A binder at this site has to satisfy charged, polar and greasy surfaces at close quarters. The target, a putative zinc ribbon domain-containing protein from the candidate division Zixibacteria, presents a short loop between helices that carry arginine, glutamates and aliphatic side chains. Covering such groups strips away their water, so each needs a suitable partner in return.

Target sequence: MPTSICKACARLMKEKEDFPRGNFDSDYCASCVDHKGNLKPRDIIRVNMIRYRVNNTGVSEEEAAEIVDNLMRSLPAWNKPKTPTT

Starting antibody Fv: VH: QVQLQESGGGLVQPRGSLKLSCAASGFTFSKHNMNWVRQAPGKGLEWVARILNKRLNYATYYADSVRDRFTISRDDSQSMLYLQMNNLKTEDTGIYYCVREKYEFTLGYWGQGTTLTVSS VL: DIQLTQSPSSLAVSAGEKVTMNCKSSQNLFSEELATILLAWYRQKPGQSPKLLIYWGSNRFSGVPDRFTGSGSGTDFTLTISSVQAEDLAVYYCKQGRDYYTFGGGTKLEIK

Backbone model:
């Protein structure tokens, strides 16, 4: 079973259920794609990432939003390739 | 704007008990995880206890050195953090800091501290 | 238990010099679940409470001057002060957040 990182939310994809429709080559995790396999809107993914952190680490909603916004700016789904890597 | 004020320190004999308080203001207390950190005279920092926020059901965690002797608690309606300390030992002597977490697993805001002296 | 070892235990430098201090962890501090390095640096000036300088290995906390740089990964971490000022007289602590919280023993910085 391959292990990979979701390019939209940085979730570790290690279980079959993490991959959309059984596609182990997917760039995105199952929670980041809709029923047609398309990447969900950025704002929807953002809200889900914030909710996850609030519910699992106890960070406040305001602080979770800061964390998530900073993380999303660095992820391939949302980052333009004109900046140097690293 | 974040303010944390500890109180309740003092001189206590070994095996005695003492309860520390921390009054919090400038933020929504119930949304934040809280900690106690201590520092013996002339020594480094030692984490003591952690209590999670309301959403995570106020789960508590303790350093091994204080487990079963100390109890961390909070009253969100009064924005208060507490540390009940029982069976005190001379090695418990030090300054006790009330600390609010900022972001994940980071000790962001510190009070001024209150001093506990355990002396025979 | 995760142990943090700081070196040196103390040092003295002249104002304007570059300072490097180290923190070594007994275990990797990267959290795959959070995509973050759970290592922070704190400064404690004489007679004051500790204050957060660096979180997640390399992020400066609000209000921290850019002369402070956190770097490193895995188990080896460095705090660098590019041009030490007199106000930097303090003890510096690293802290891990991966398994409860553990502080290093501290590095005392003196200014000649």
């Amino acid at each position: 079973m391959p292990t990979s990182i979701c390019k939209a939310c940085a979730r570790l994809m290690k279980e079959k259920e993490d991959f959309p429709r059984g596609n182990f080559d997917s760039d995105y995790c199952a929670s980041c794609v809709d029923h047609k396999g398309n990447l969900k809107p950025r704002d929807i993914i953002r809200v889900n990432m914030i909710r996850y952190r609030v519910n699992n680490t106890g960070v406040s909603e305001e602080e979770a939003a800061e964390i998530v916004d900073n993380l999303m700016r660095s992820l391939p789904a949302w980052n333009k390739p004109k900046t140097p890597t690293t | 704007q974040v303010q944390l004020q500890e109180s309740g320190g003092g001189l206590v004999q070994p095996r005695g008990s003492l309860k520390l308080s921390c009054a919090a203001s400038g933020f929504t207390f119930s949304k934040h995880n809280m900690n106690w950190v201590r520092q013996a005279p002339g020594k480094g920092l030692e984490w003591v206890a952690r209590i999670l926020n309301k959403r995570l059901n106020y789960a508590t965690y303790y350093a091994d050195s204080v487990r079963d002797r100390f109890t961390i608690s909070r009253d969100d309606s009064q924005s208060m953090l507490y540390l009940q300390m029982n069976n005190l030992k001379t090695e418990d002597t030090g300054i006790y800091y009330c600390v609010r977490e900022k972001y994940e697993f980071t000790l962001g805001y510190w009070g001024q501290g209150t001093t506990l002296t355990v002396s025979s | 238990d995760i142990q943090l070892t700081q070196s040196p235990s103390s040092l003295a430098v002249s104002a304007g010099e570059k300072v490097t201090m180290n923190c070594k962890s007994s275990q990797n501090l990267f959290s795959e679940e959070l995509a973050t390095i759970l290592l922070a640096w704190y400064r404690q000036k004489p007679g004051q409470s500790p204050k957060l300088l660096i979180y997640w290995g390399s992020n400066r906390f609000s209000g921290v001057p850019d002369r402070f740089t956190g770097s490193g990964s895995g188990t080896d971490f460095t705090l660098t002060i590019s041009s030490v000022q007199a106000e930097d007289l303090a003890v510096y602590y690293c802290k891990q957040g991966r398994d409860y919280y553990t502080f290093g023993g501290g590095t005392k910085l003196e200014i000649k």

All structures and effects on binding described here are computed by a model, not measured. Numbering runs sequentially along each chain. Antibody residues are labelled VH or VL, and the others belong to the target. Each round modifies the current lead, initially the starting Fv, and is compared with it.

## Round 1: VH 103 and 104

VH Y103F/E104M comes out far behind in the prediction. In the lead, VH Tyr103 lies against target Glu63, Glu66 and Ile67 and hydrogen-bonds to Glu66, while VH Glu104 forms a salt bridge with Arg53 and a hydrogen bond with Thr57. The substitutions remove a hydroxyl and a carboxylate, and the model cannot place the variant reliably. Either loss could be responsible.

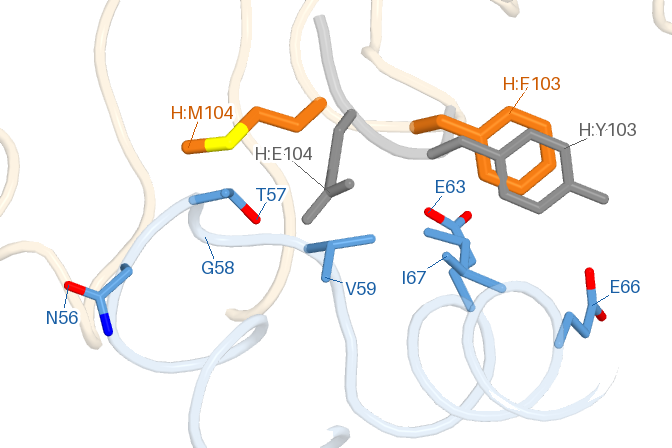
VH Y103F/E104M overlaid on the earlier pose near target Thr57, Glu63, Glu66 and Ile67, with old side chains gray, new ones orange and target residues blue. Only one of the repeated predictions is pictured each time, with dashes for its possible hydrogen bonds; only those that persist from model to model count as bonds in the text.

## Round 2: VH 55 and 103

With VH R55N/Y103M, predicted binding falls far behind. VH Arg55 normally rests against target Val54 and hydrogen-bonds to Asn55. Asparagine has less reach, and methionine lacks tyrosine's ring and hydroxyl. No dependable pose emerges, and the two effects cannot be separated.

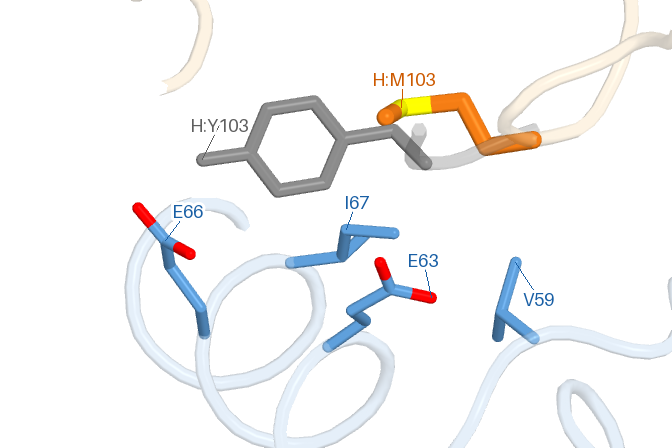
VH Y103M beside target Val59, Glu63, Glu66 and Ile67.

## Round 3: VH 104

VH E104S alone lands far behind in the prediction, with its placement uncertain. Besides pairing with target Arg53, the glutamate fits against Thr57, Val59 and Ile67. Serine is short and neutral, which suggests that this spot needs reach, negative charge or both.

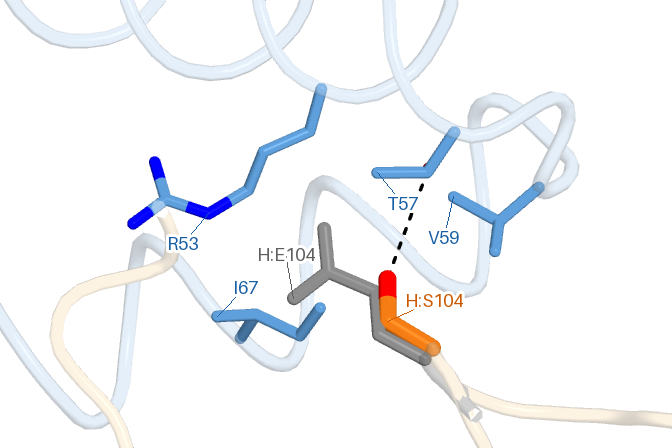
VH E104S with target Arg53, Thr57, Val59 and Ile67.

## Round 4: VL 59

VL N59E comes out ahead in the prediction and becomes the current lead. Neither side chain at this CDR-L2 position touches the target consistently, so the contacts do not explain the gain.

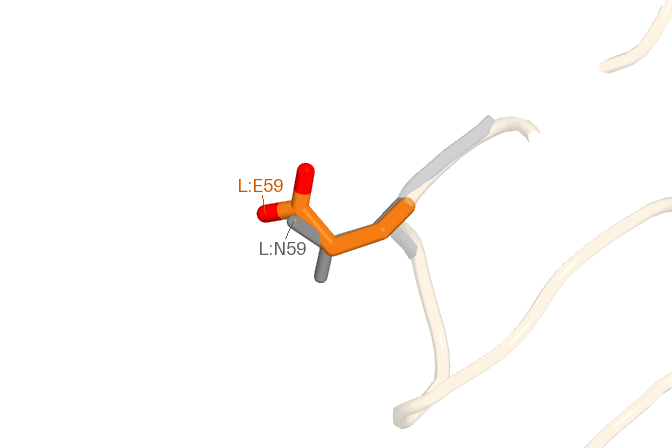
VL N59E, with no target residue near enough to draw.

## Round 5: VL 56 and 100

The prediction puts VL W56F/Y100G ahead, and both substitutions are carried forward. The smaller ring of VL Phe56 still meets target Ile67, while VL position 100 has no stable contact before or after. Elsewhere, VL Leu34 now leans against target Arg53, and VL Thr36 hydrogen-bonds to it. Removing bulk may let CDR-L1 settle closer, though neither substitution can be credited alone.

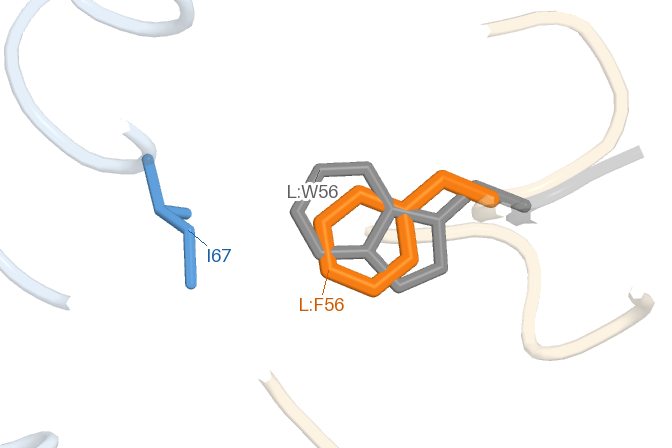
VL W56F next to target Ile67.

## Round 6: VH 56

VH L56D drops far behind in predicted binding and yields no trustworthy pose. The leucine covers target Thr57 and Gly58. Aspartate would bring a charge to this loop with no obvious positive partner, probably at a steep cost in lost hydration.

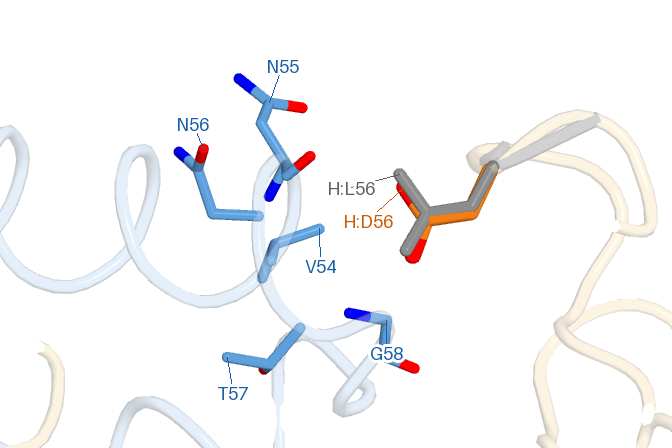
VH L56D overlaid on the earlier pose beside target Val54 through Gly58.

## Round 7: VH 53 and 56

VH N53Y/L56M finishes behind the current lead in the prediction. VH Tyr53 touches target Gly58 but loses asparagine's hydrogen bond to its backbone, and VH Met56 shifts from Thr57 toward Asn55. VH Asn33 also loses its bond to the Thr57 backbone. Added bulk seems a poor exchange for these hydrogen bonds.

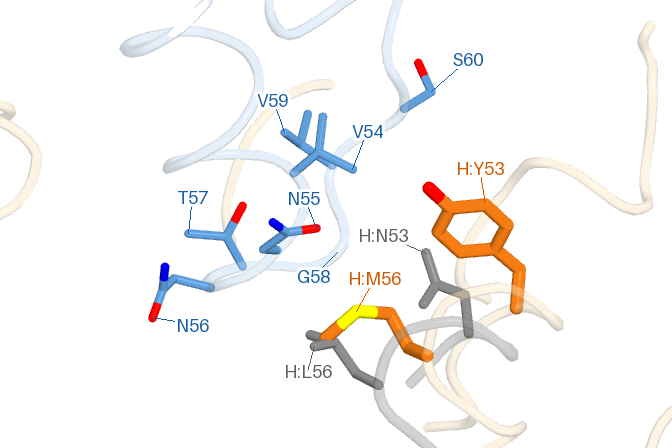
VH N53Y/L56M along target Val54 through Ser60.

## Round 8: VH 103

By itself, VH Y103R comes out far behind in the prediction. Arginine might seem a natural partner for target Glu63 and Glu66, yet the model finds no convincing arrangement. Charge apparently cannot replace the tyrosine's flat fit against this helix, including nonpolar Ile67.

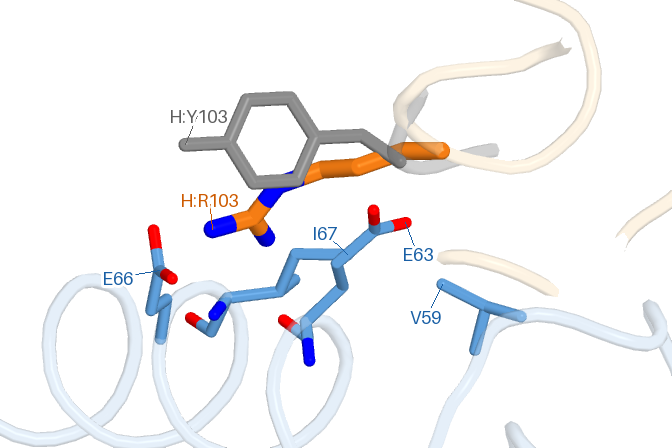
VH Y103R overlaid on the earlier pose near target Glu63, Glu66 and Ile67.

## Round 9: VH 103 and VL 34

Predicted binding for VH Y103R with VL L34W is far behind, and the pose is unresolved. VL Leu34 sits against target Arg53 and Thr57, where tryptophan could be crowded. Since the arginine already does badly alone, this round says little about the tryptophan.

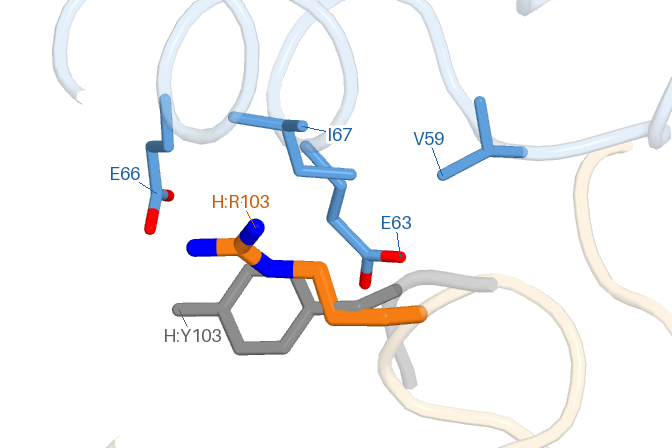
VH Y103R overlaid on the earlier pose beside target Val59, Glu63, Glu66 and Ile67.

## Round 10: VH 102

VH K102N draws roughly level in the prediction, and the current lead stays. A hydrogen bond replaces the lysine's salt bridge with target Glu63, and VL Glu33 gains a hydrogen bond to Tyr52. A neutral polar partner appears sufficient here, perhaps because VH Arg100 also serves Glu63.

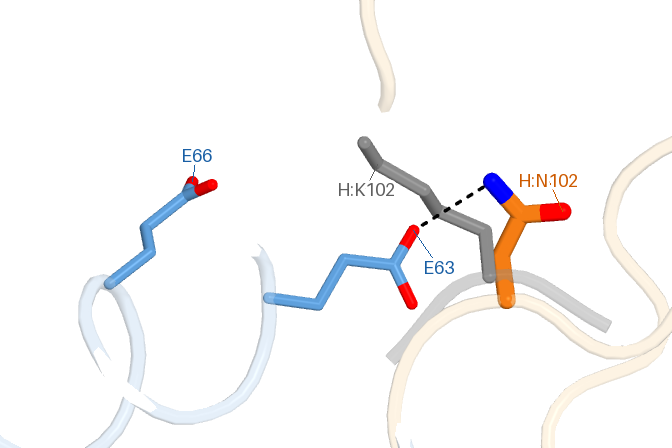
VH K102N near target Glu63 and Glu66.

## Round 11: VH 31 and 104

VH K31R/E104R trails far behind in the prediction, without a reliable pose. VH Lys31 only grazes target Gly58, Ser60 and Glu62, and arginine preserves its charge. The likelier cause is the charge reversal at VH 104, which would face target Arg53 with another positive group.

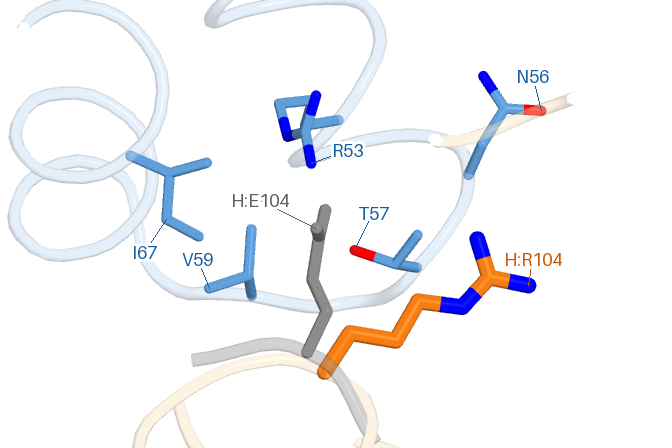
VH E104R overlaid on the earlier pose near target Arg53, Thr57, Val59 and Ile67.

## Round 12: VH 104 and VL 34

Combining VH E104S with VL L34Y leaves predicted binding far behind and the placement unclear. Both original residues contact target Arg53 and Thr57. Tyrosine evidently does not make up for the missing glutamate, but its own effect is masked.

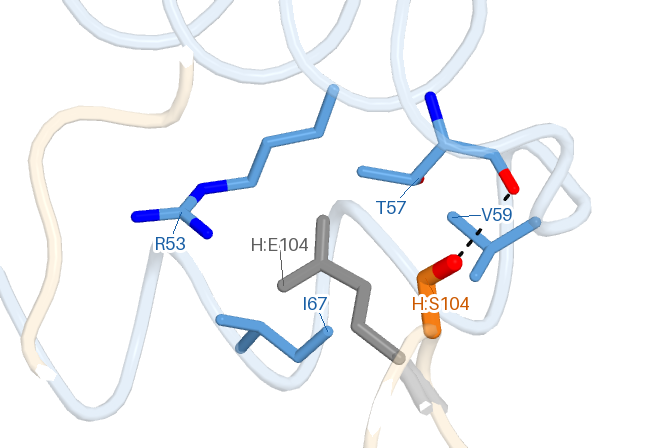
VH E104S facing target Arg53, Thr57, Val59 and Ile67.

## Round 13: VH 103, VH 105 and VL 36

The model ranks VH Y103H/F105G with VL T36S far behind and cannot settle on a pose. Histidine shortens the ring facing the target helix, glycine removes the side chain covering Thr57, and serine trims a hydrogen-bond partner of Arg53. Their separate contributions are unknown.

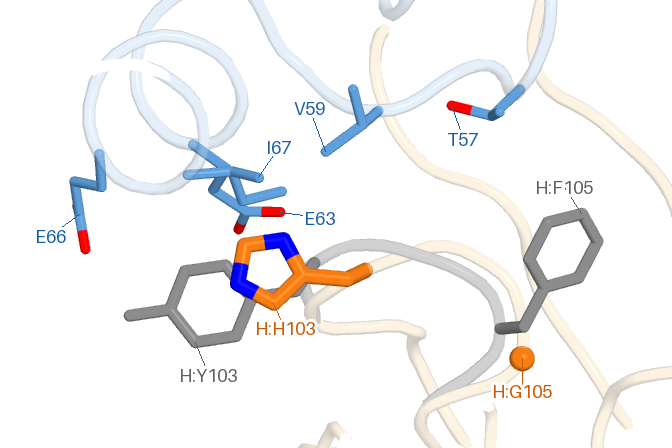
VH Y103H/F105G overlaid on the earlier pose near target Thr57, Glu63, Glu66 and Ile67.

## Round 14: VL 33 and 36

VL E33F/T36V comes out about even in the prediction and is not adopted. VL Phe33 only brushes target Tyr52, as the glutamate did. VL Val36 gives up the hydrogen bond to Arg53, suggesting that this bond is dispensable.

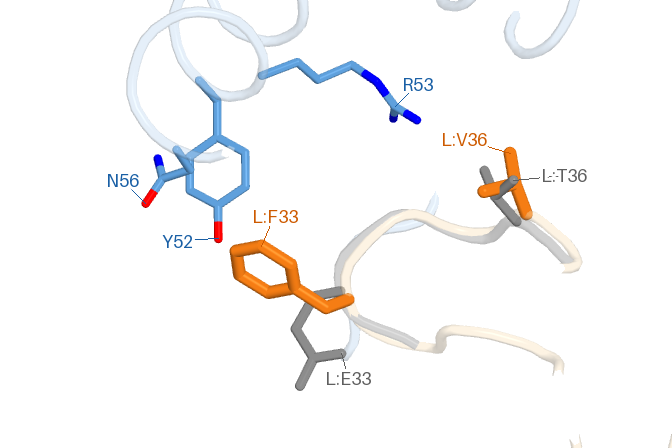
VL E33F/T36V near target Tyr52, Arg53 and Asn56.

## Round 15: VH 55 and 105

For VH R55Y/F105N, the prediction is far behind the current lead, and no credible pose forms. A rigid ring replaces the flexible arginine that reaches target Asn55, and a small amide replaces the phenyl ring against Thr57. Either could unsettle the interface.

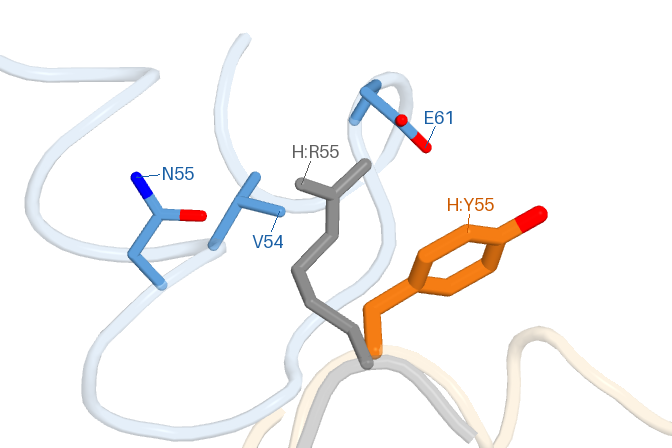
VH R55Y overlaid on the earlier pose beside target Val54, Asn55 and Glu61.

## Round 16: VH 33, VH 56 and VL 36

VH N33S/L56T with VL T36I moves ahead in the prediction, and all three substitutions enter the current lead. VH Ser33 bonds to the backbone of target Gly58 instead of Thr57, whose backbone now pairs with VH Arg50. VH Thr56 leaves Thr57 to nestle against Asn55, Asn56 and Gly58, and VH Asn53 fits more snugly against Gly58.

VL Ile36 loses the hydrogen bond to target Arg53, while VL Glu33 gains one to Tyr52. Smaller, neutral VH side chains plausibly suit the loop better, but no substitution is tested alone.

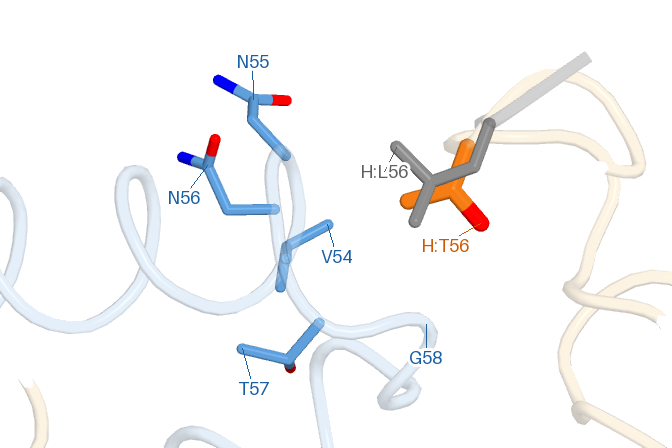
VH L56T against target Val54 through Gly58.

## Round 17: VH 103 and VL 34

VH Y103H with VL L34T ends up far behind in the prediction. VH His103 retains contact with target Glu66 and Ile67 but loses Glu63, and the VH Lys102 salt bridge moves from Glu63 to Glu66. VL Thr34 keeps the backbone bond to Arg53 but trades Thr57 for Tyr52, and VL Ala35 leaves Leu71. New contacts from VH Lys31 and VH His32 apparently cannot offset this rearrangement.

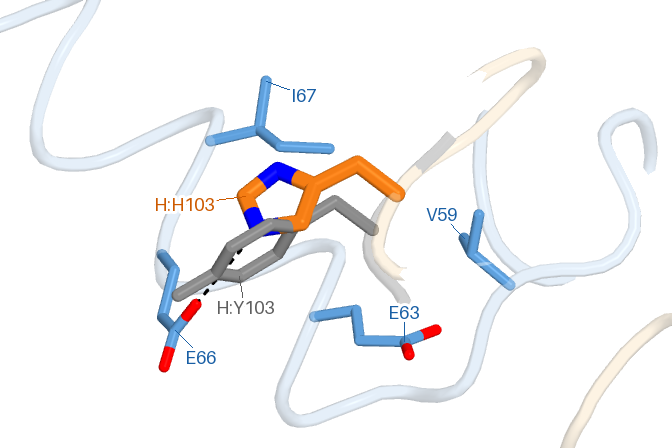
VH Y103H beside target Val59, Glu63, Glu66 and Ile67.

## Round 18: VL 34 and 56

The prediction places VL L34D/F56L far behind. VL Asp34 preserves the backbone bond to target Arg53 but forms no salt bridge, and it loses leucine's packing against Arg53 and Thr57. VL Leu56 still meets Ile67, although VH Glu104 no longer does, and the bond from VL Glu33 to Tyr52 disappears. Lost nonpolar contact is a plausible cause, with either substitution possibly contributing.

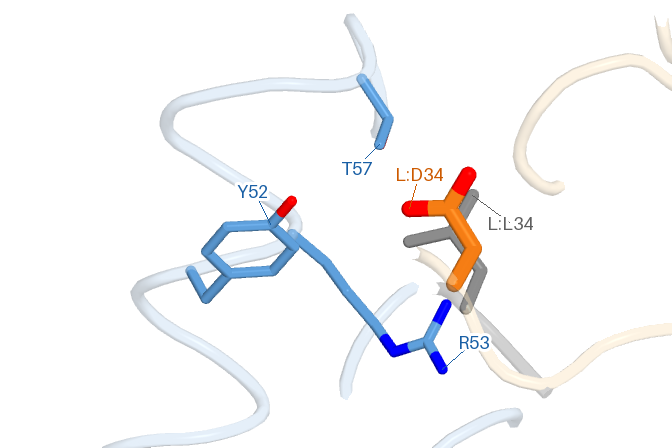
VL L34D near target Tyr52, Arg53 and Thr57.

## The resulting design and its site

The best design comes from round 16 and carries VH N33S/L56T and VL T36I/W56F/N59E/Y100G. It comes out far ahead of the starting Fv in predicted binding, with a confidently modelled interface.

Final sequence: VH: QVQLQESGGGLVQPRGSLKLSCAASGFTFSKHSMNWVRQAPGKGLEWVARILNKRTNYATYYADSVRDRFTISRDDSQSMLYLQMNNLKTEDTGIYYCVREKYEFTLGYWGQGTTLTVSS VL: DIQLTQSPSSLAVSAGEKVTMNCKSSQNLFSEELAIILLAWYRQKPGQSPKLLIYFGSERFSGVPDRFTGSGSGTDFTLTISSVQAEDLAVYYCKQGRDGYTFGGGTKLEIK

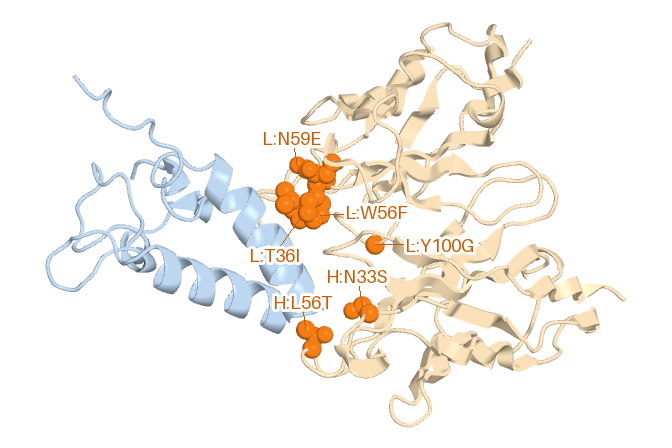
The whole final complex, with the target pale blue, the binder pale orange and side chains that differ from the start as orange spheres.

The predictions favor keeping the center of CDR-H3 intact: glutamate at VH 104 for target Arg53 and Thr57, and tyrosine at VH 103 along Glu63, Glu66 and Ile67. Every variant that replaces either falls far behind. Target Glu63 also takes positive or polar partners from VH 100 and 102.

Around the target's Thr57 and Gly58, the predictions favor compact, neutral side chains at VH 33, 53 and 56, with hydrogen bonds to the exposed backbone. They also support leucine at VL 34, phenylalanine at VL 56 against Ile67, and retaining VH Arg55 and VH Phe105, though this evidence comes from combined substitutions. VL 33 and 36 look more permissive.

The changes to avoid are shortening or reversing the charge of VH Glu104, placing an acid at VH 56, and trading a close-fitting side chain for a charged one merely because an opposite charge lies nearby.